Nanobody mutations at the surface of a PemK-like toxin

A tyrosine sits on a strand of this binding site, offering both an aromatic ring to pack against and a hydroxyl group for hydrogen bonding. It belongs to the target, a PemK-like, MazF-like toxin of a type II toxin-antitoxin system from Alphaproteobacteria. The binder is a nanobody of 118 residues. All structures and effects here come from prediction, and real binding may differ.

Target sequence: MTKPKIGDIWRYPYLWKREADAGEEGGRKPRPTALSAVVPVSAKSTLLYLLPITGTEPTKDQNALEIPATEIRRAGLSEYKRLWIIFDEYNRDELEASFYFEPNAGIGAFSKAFLKVMSMRFAQAIREQRASLVNRQD

Starting nanobody: ELQLVESGGGLVQAGGSLTVSCAASGFTFDGDIMHWSRQAPGKERELVATIIDGAFIEYADTVKGRFTISRDNAKNTLYLQMNSLKPEDTAMYYCARLRLLPPFKLYWGQGTQVTVSG

The predicted pose of the binder on its target:
């Protein structure tokens, strides 16, 4: 089993906030997601924080970052032409107890430089209280 | 260098209250994910409460309604107010902070012991 690390791209059935608000639980289908934080609480409990990646061009009101083409190729996402990370929301899950996180669904990873950019945007969204959490374990 | 120091633990009778604190130095609380966790003798460390920059708070089911996490950014201090304490709450209590910027490191304090008698 490959251990997930910050900056990894994982195929994960991300649950959008609007879907969660409508009472959906499982998400529709696995999609690329970015691990923005990994918190090992104990040997048997690791919290995962996941940002959605979309191929749909964001609206002006969305807090989004376009992934550069070089990073798309590096991360194993070459089947996509244009991708964005959305910072308006994120999922939280627990690695060892998750019904949704598949241990062999890793796709790739961002470079250290792009990870820094993504992390700055995630931290800013958290600081400004503009990112909504969807907890997958409650 | 970043440091987290817990304090305020001690011996308290069942039904009592206690507040533990986590003082941070070497950084300001800003855009962080912070947690209280605890480890009872012979058990795995478990998550007690999470606070994400004051906007989202979540508790373990075993403490919900009895414990309150809070943060004072001006004092760089995280708090856990524990009410209606039970012997089962006896544990070493640790605070932790995940830094969301390089080096993306999770920092733990040394812990403060809470012992609930009766």
């Amino acid at each position: 089993m490959t251990k997930p690390k910050i900056g990894d791209i994982w195929r994960y059935p991300y649950l959008w906030k609007r879907e969660a608000d409508a009472g959906e639980e499982g998400g529709r289908k696995p999609r690329p997601t970015a691990l923005s934080a990994v918190v090992p609480v104990s040997a048997k409990s690791t919290l995962l924080y996941l940002l959605p990646i979309t191929g749909t061009e964001p609206t002006k009101d969305q807090n989004a970052l376009e992934i550069p083409a070089t990073e798309i190729r590096r991360a194993g996402l070459s089947e996509y032409k244009r991708l964005w990370i959305i910072f308006d929301e994120y999922n939280r899950d627990e690695l060892e107890a998750s019904f949704y996180f598949e241990p062999n669904a890793g796709i790739g990873a961002f470079s250290k430089a792009f990870l820094k950019v993504m992390s700055m945007r995630f931290a800013q969204a958290i600081r400004e209280q503009r990112a909504s959490l969807v907890n997958r374990q409650d | 260098e970043l440091q987290l120091v817990e304090s305020g633990g001690g011996l308290v009778q069942a039904g009592g209250s206690l507040t533990v604190s986590c003082a941070a130095s070497g950084f300001t609380f800003d855009g962080d994910i912070m947690h209280w966790s605890r480890q009872a003798p012979g058990k795995e460390r478990e998550l007690v409460a999470t606070i994400i920059d004051g906007a989202f708070i979540e508790y373990a089911d075993t403490v919900k309604g009895r414990f309150t996490i809070s943060r004072d950014n001006a004092k760089n201090t995280l708090y856990l107010q524990m009410n209606s304490l039970k012997p089962e709450d006896t544990a070493m209590y640790y605070c932790a902070r995940l830094r969301l910027l390089p080096p993306f490191k999770l920092y733990w304090g040394q812990g403060t012991q809470v012992t609930v008698s009766g």

Numbering runs sequentially along each chain and follows no antibody scheme. CDR1, CDR2 and CDR3 are the nanobody's variable loops. Each mutant is built on and compared with the parent, meaning the best design so far.

(1) Ile52Val shortens a CDR2 side chain that rests against the target's Tyr49, Tyr90 and Ile126. Predicted affinity is far lower. The mutant cannot be placed reliably, so its contacts are unknown, but the lost methyl group may be needed to fill this hydrophobic patch.

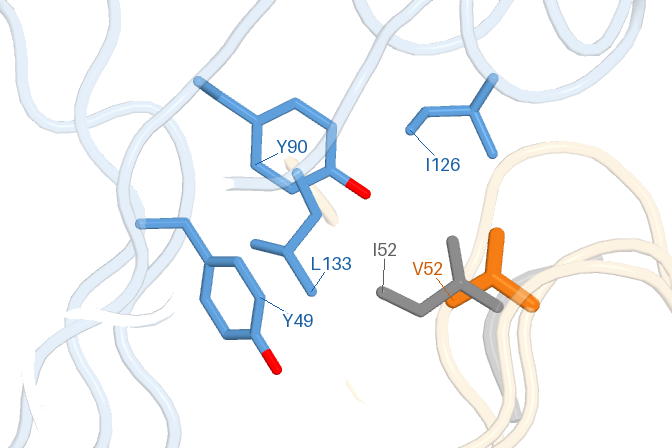
Ile52Val laid onto the parent's pose near target Tyr49, Tyr90 and Ile126, with the old side chain gray, the new one orange and target residues blue. Only one of the repeated predictions is pictured each time, with dashes for its possible hydrogen bonds; the text goes by what most predictions agree on, which may be fewer bonds.

(2) Ile33Phe puts a ring in CDR1, where isoleucine touches the target's Tyr49. This mutant is expected to be a much weaker binder. No dependable pose emerges, perhaps because the ring is too bulky for the space.

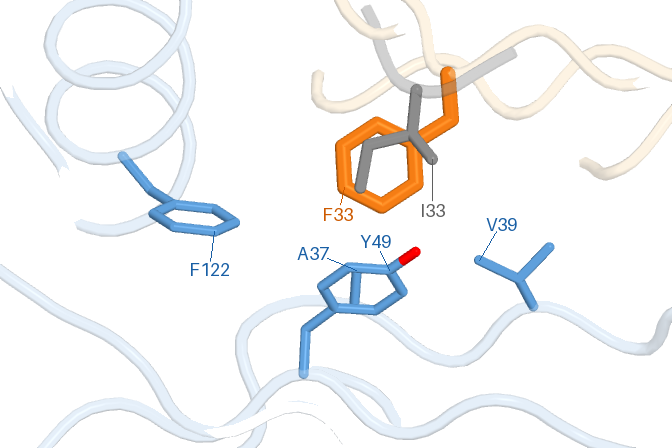
Ile33Phe with target Ala37, Val39, Tyr49 and Phe122.

(3) Phe56Trp enlarges the CDR2 ring that lies against the target's Leu133. Predicted affinity decreases sharply. The binding geometry is uncertain, and this parent may have difficulty accommodating the larger ring.

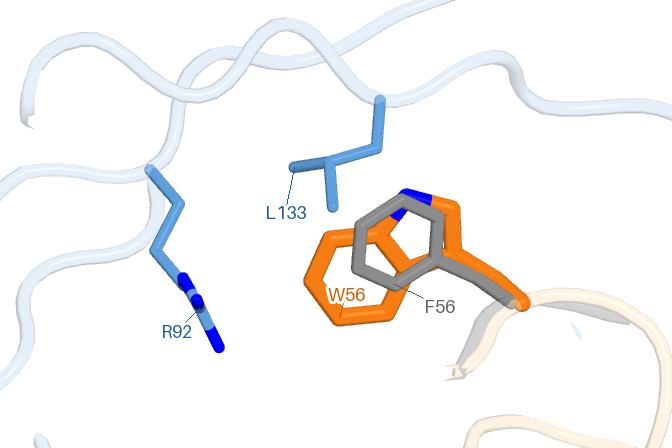
Phe56Trp laid onto the parent's pose beside target Arg92 and Leu133.

(4) Ile33Tyr replaces the isoleucine touching the target's Tyr49 with a hydroxyl-bearing ring. The mutation is predicted to weaken binding greatly. Again there is no trustworthy pose, suggesting that a hydroxyl does not make up for aromatic bulk here.

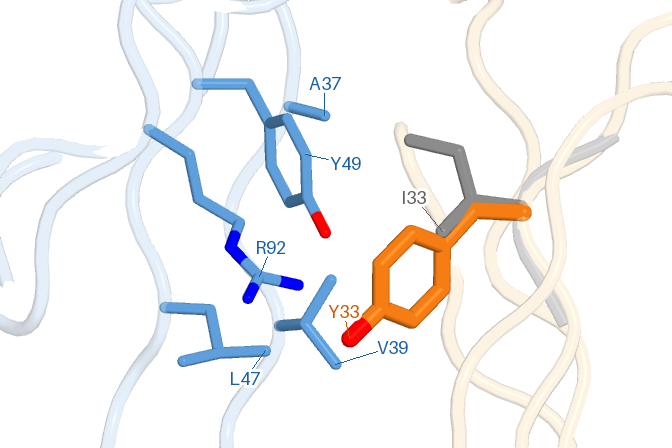
Ile33Tyr laid onto the parent's pose near target Val39, Tyr49 and Arg92.

(5) Thr50Val swaps a hydroxyl for a methyl at a CDR2 residue that hydrogen bonds to the target's Arg92. Predicted affinity is much lower. The complex is too uncertain to inspect, but valine's side chain cannot make that bond and may be a poor neighbour for a charge.

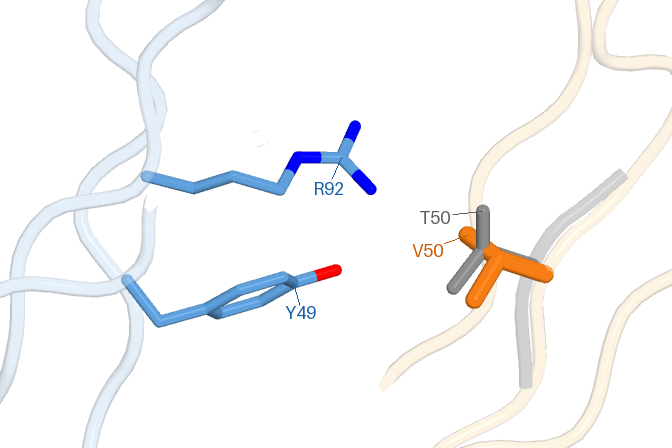
Thr50Val laid onto the parent's pose beside target Tyr49 and Arg92.

(6) Ile33Glu brings a negative charge to the position that packs against the target's Tyr49. Predicted affinity is about the same, and the parent stays. In a shifted pose, the glutamate hydrogen bonds to Tyr49 and forms a salt bridge with target Arg92, while binder Leu98 and Leu100 also reach Tyr49. These gains probably offset the losses, as binder Thr50 gives up its bond to Arg92 and binder Asp30 leaves target Arg127.

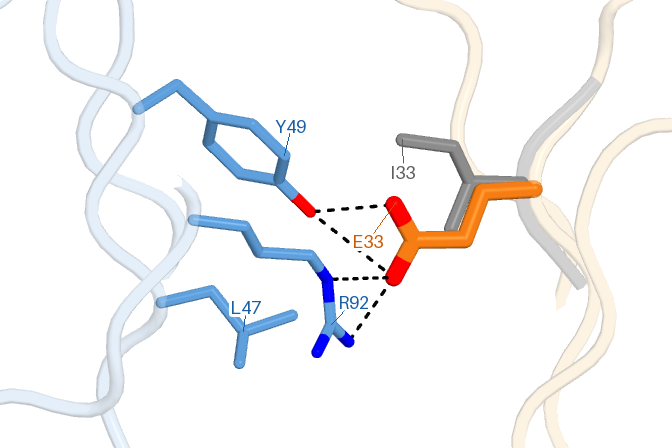
Ile33Glu with target Leu47, Tyr49 and Arg92, the parent laid onto the new pose.

(7) Phe56Leu removes the aromatic ring that contacts the target's Leu133. A weaker binder is expected. Its placement is unreliable, though leucine plausibly covers this surface less well than a flat ring.

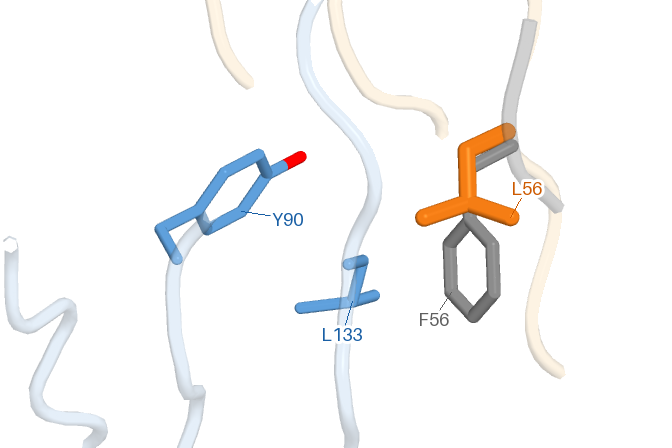
Phe56Leu laid onto the parent's pose near target Tyr90 and Leu133.

(8) Leu98Phe enlarges a CDR3 residue lying on the target's strand residues Ala37 and Val39. Predicted affinity increases, and this mutant becomes the parent. The ring keeps those contacts and adds target Ile6 and Val38. Elsewhere, binder His35, Phe56 and Glu58 gain packing against target Val41, Ala131 and Asn135, respectively. Fuller coverage of the hydrophobic strand probably helps in this background.

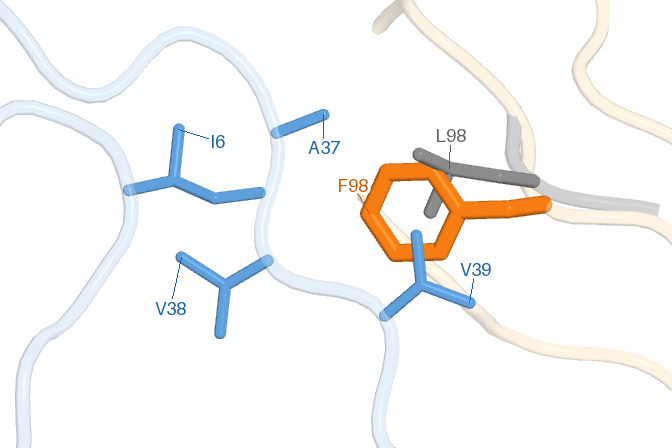
Leu98Phe with target Ile6, Ala37, Val38 and Val39.

(9) Pro102Ser changes the CDR3 proline that leans on the target's helical Lys116. Predicted affinity decreases steeply. No pose can be assigned with confidence. Proline restricts the backbone, so serine may loosen a loop whose neighbouring residues also contact the target.

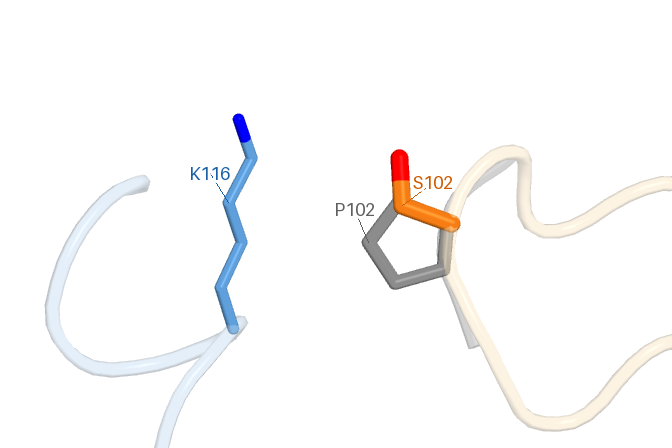
Pro102Ser beside target Lys116.

(10) Phe104Leu trims a CDR3 side chain nestled among the target's Ile6, Leu115 and Ser119. This is predicted to weaken binding. Leucine keeps the same partners, and binder Glu58 gains a salt bridge to target Arg92. However, binder His35, Glu58 and Phe98 lose packing against target Val41, Asn135 and Val38, so the ring may help seat the wider interface.

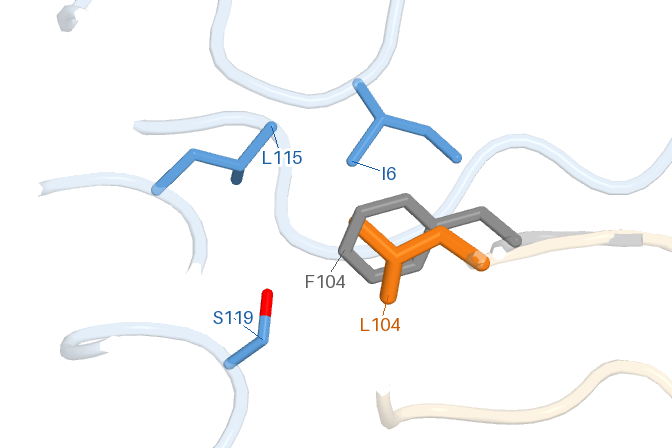
Phe104Leu with target Ile6, Leu115 and Ser119.

(11) Ile33Val takes a methyl group from the residue next to the target's Tyr49. The mutant is expected to be a far weaker binder, and its pose is unresolved. Taken with the other mutations here, this suggests that a nonpolar side chain must fit closely, whereas glutamate compensates through polar bonds.

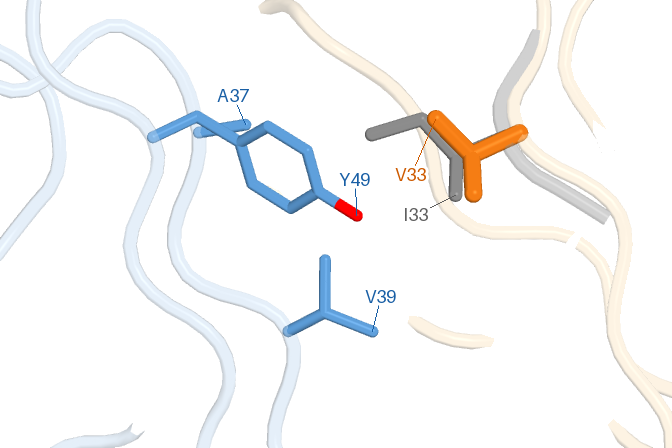
Ile33Val laid onto the parent's pose near target Ala37, Val39 and Tyr49.

(12) Phe56Trp returns in the parent carrying Phe98, where Phe56 touches the target's Ala131, Ser132 and Leu133. Predicted affinity is essentially unchanged, so phenylalanine stays. Tryptophan contacts Ser132 and Leu133 and hydrogen bonds to the backbone of Ala131. The contrast with mutant 3 suggests that Phe98 makes the interface more tolerant, although the contacts do not show how.

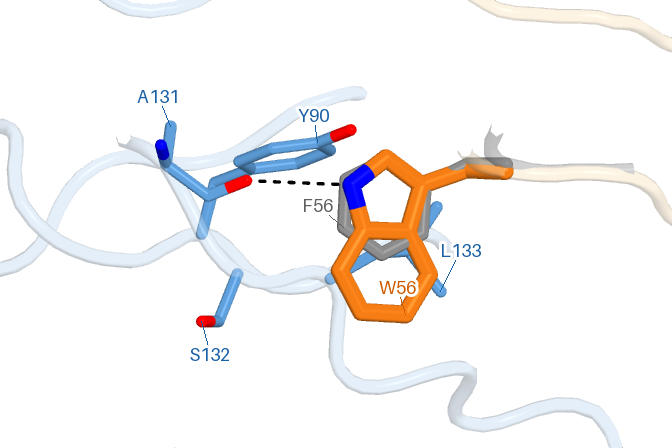
Phe56Trp with target Tyr90, Ala131, Ser132 and Leu133.

(13) Asp53Gly removes a charged CDR2 side chain that presses on the target's Ile126. Predicted affinity is higher, and the mutation is carried forward. Glycine only grazes target Ile126 and Gln129. Binder Glu58 gains a salt bridge to target Arg92, while binder His35, Leu47 and Ile52 lose some packing. The benefit may come from taking a charge off a hydrophobic surface, or from a freer backbone.

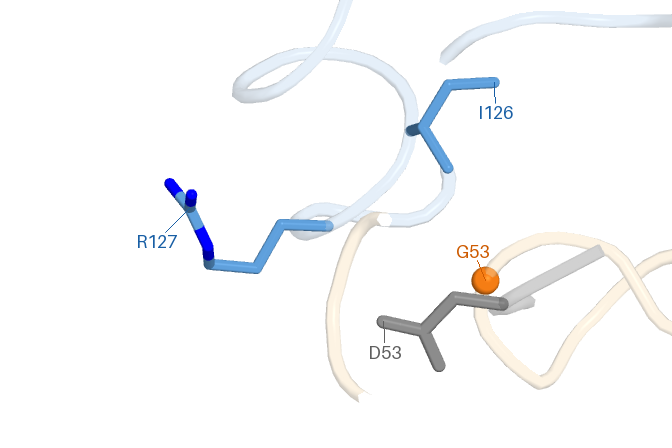
Asp53Gly beside target Ile126 and Arg127.

(14) Gly53Lys, Leu100Val and Leu106Trp arrive together. In the parent, Gly53 skims the target's Ile126 and Gln129. In CDR3, Leu100 meets target Phe122, Ala123 and Ile126, and Leu106 meets target Val39 and Pro40. The combination is predicted to weaken binding severely and yields no reliable pose. Added charge, lost helix packing or crowding could each contribute, and no single mutation can be blamed.

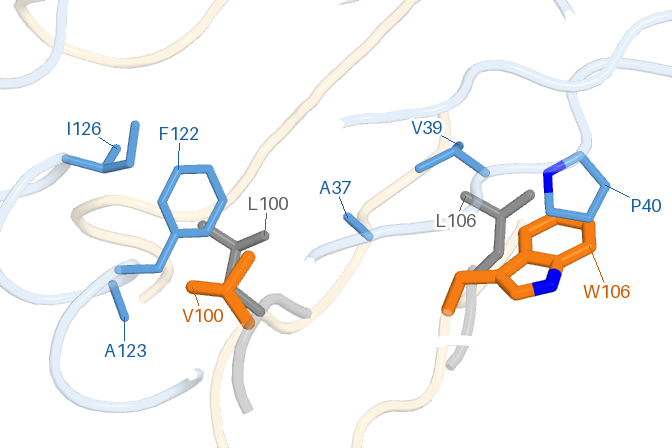
Leu100Val and Leu106Trp with target Val39, Pro40, Phe122, Ala123 and Ile126.

(15) Gly31Val and Met34Ser in CDR1 accompany Leu106Gln. Beforehand, Gly31 lightly brushes the target's Ala123, Ile126 and Arg127, Met34 makes no lasting target contact, and Leu106 lies on target Val39 and Pro40. This mutant is expected to be a stronger binder and becomes the parent. Val31 now packs against those helical residues, Gln106 hydrogen bonds to the backbone of Pro40, and Ser34 has no steady partner on the target. Among other shifts, binder Glu44 gains a salt bridge to target Lys44, while binder Glu58 loses its bridge to target Arg92. The helix packing and backbone bond are plausible causes, but the mutations are not tested separately.

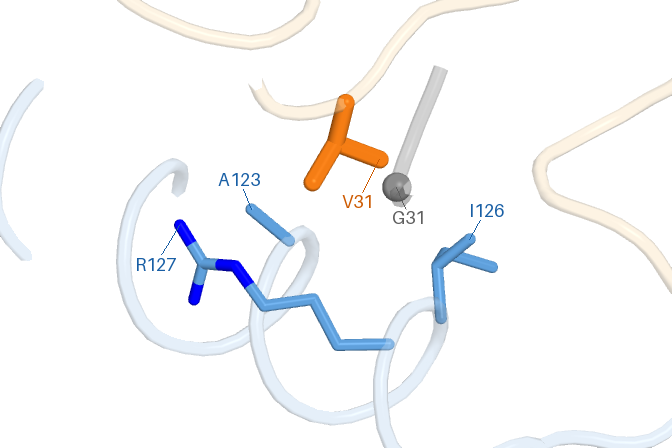
Gly31Val with target Ala123, Ile126 and Arg127.

(16) Phe98Leu restores the original residue where the ring covers the target's Ala37, Val38 and Val39. Predicted affinity holds about level, and the parent keeps Phe98. Leucine retains only the Val39 contact. The mutations acquired since mutant 8 may have made the ring's extra packing less important.

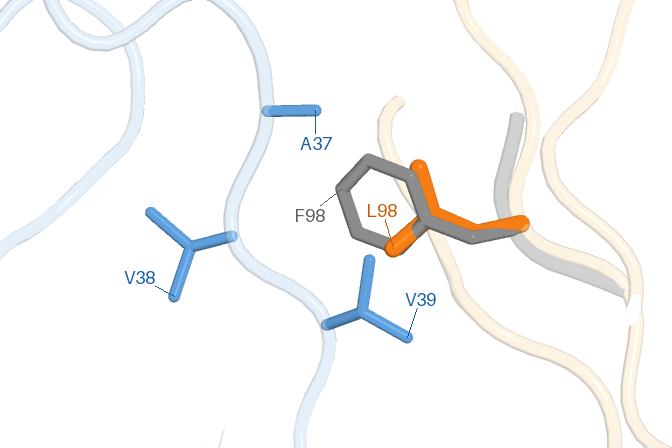
Phe98Leu with target Ala37, Val38 and Val39.

The best design overall is mutant 15, which carries Gly31Val, Met34Ser, Asp53Gly, Leu98Phe and Leu106Gln. Its predicted affinity is far higher than that of the starting nanobody, and its interface is modelled with confidence.

Final nanobody: ELQLVESGGGLVQAGGSLTVSCAASGFTFDVDISHWSRQAPGKERELVATIIGGAFIEYADTVKGRFTISRDNAKNTLYLQMNSLKPEDTAMYYCARFRLLPPFKQYWGQGTQVTVSG

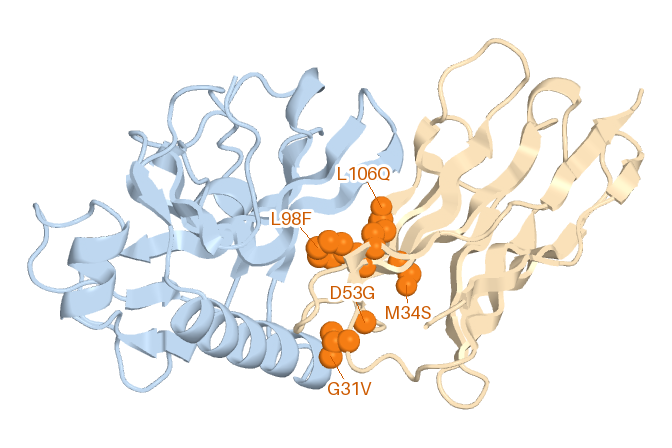
The final complex, with the target pale blue, the binder pale orange and side chains that differ from the start as orange spheres.

Against this target, the predictions favor closely fitted hydrophobic side chains with a few well-placed polar groups. Around the target's Tyr49, that means isoleucine at binder positions 33 and 52, with glutamate a roughly equal alternative at 33. Threonine is preferred to valine at 50, although its bond to target Arg92 is absent from the final model. Binder position 56 suits an aromatic ring against target Leu133, most dependably phenylalanine.

In CDR3, the predictions favor Pro102 and Phe104, along with a hydrophobic residue at 98, where phenylalanine's advantage depends on the background. Near the target's Ile126, glycine is preferred to aspartate at binder position 53. Binder Val31, Ser34 and Gln106 are favored as a set. The binder changes to avoid, by these predictions, are phenylalanine or tyrosine at 33, valine at 33, 50 or 52, leucine at 56 or 104, serine at 102, and the combination of Lys53, Val100 and Trp106.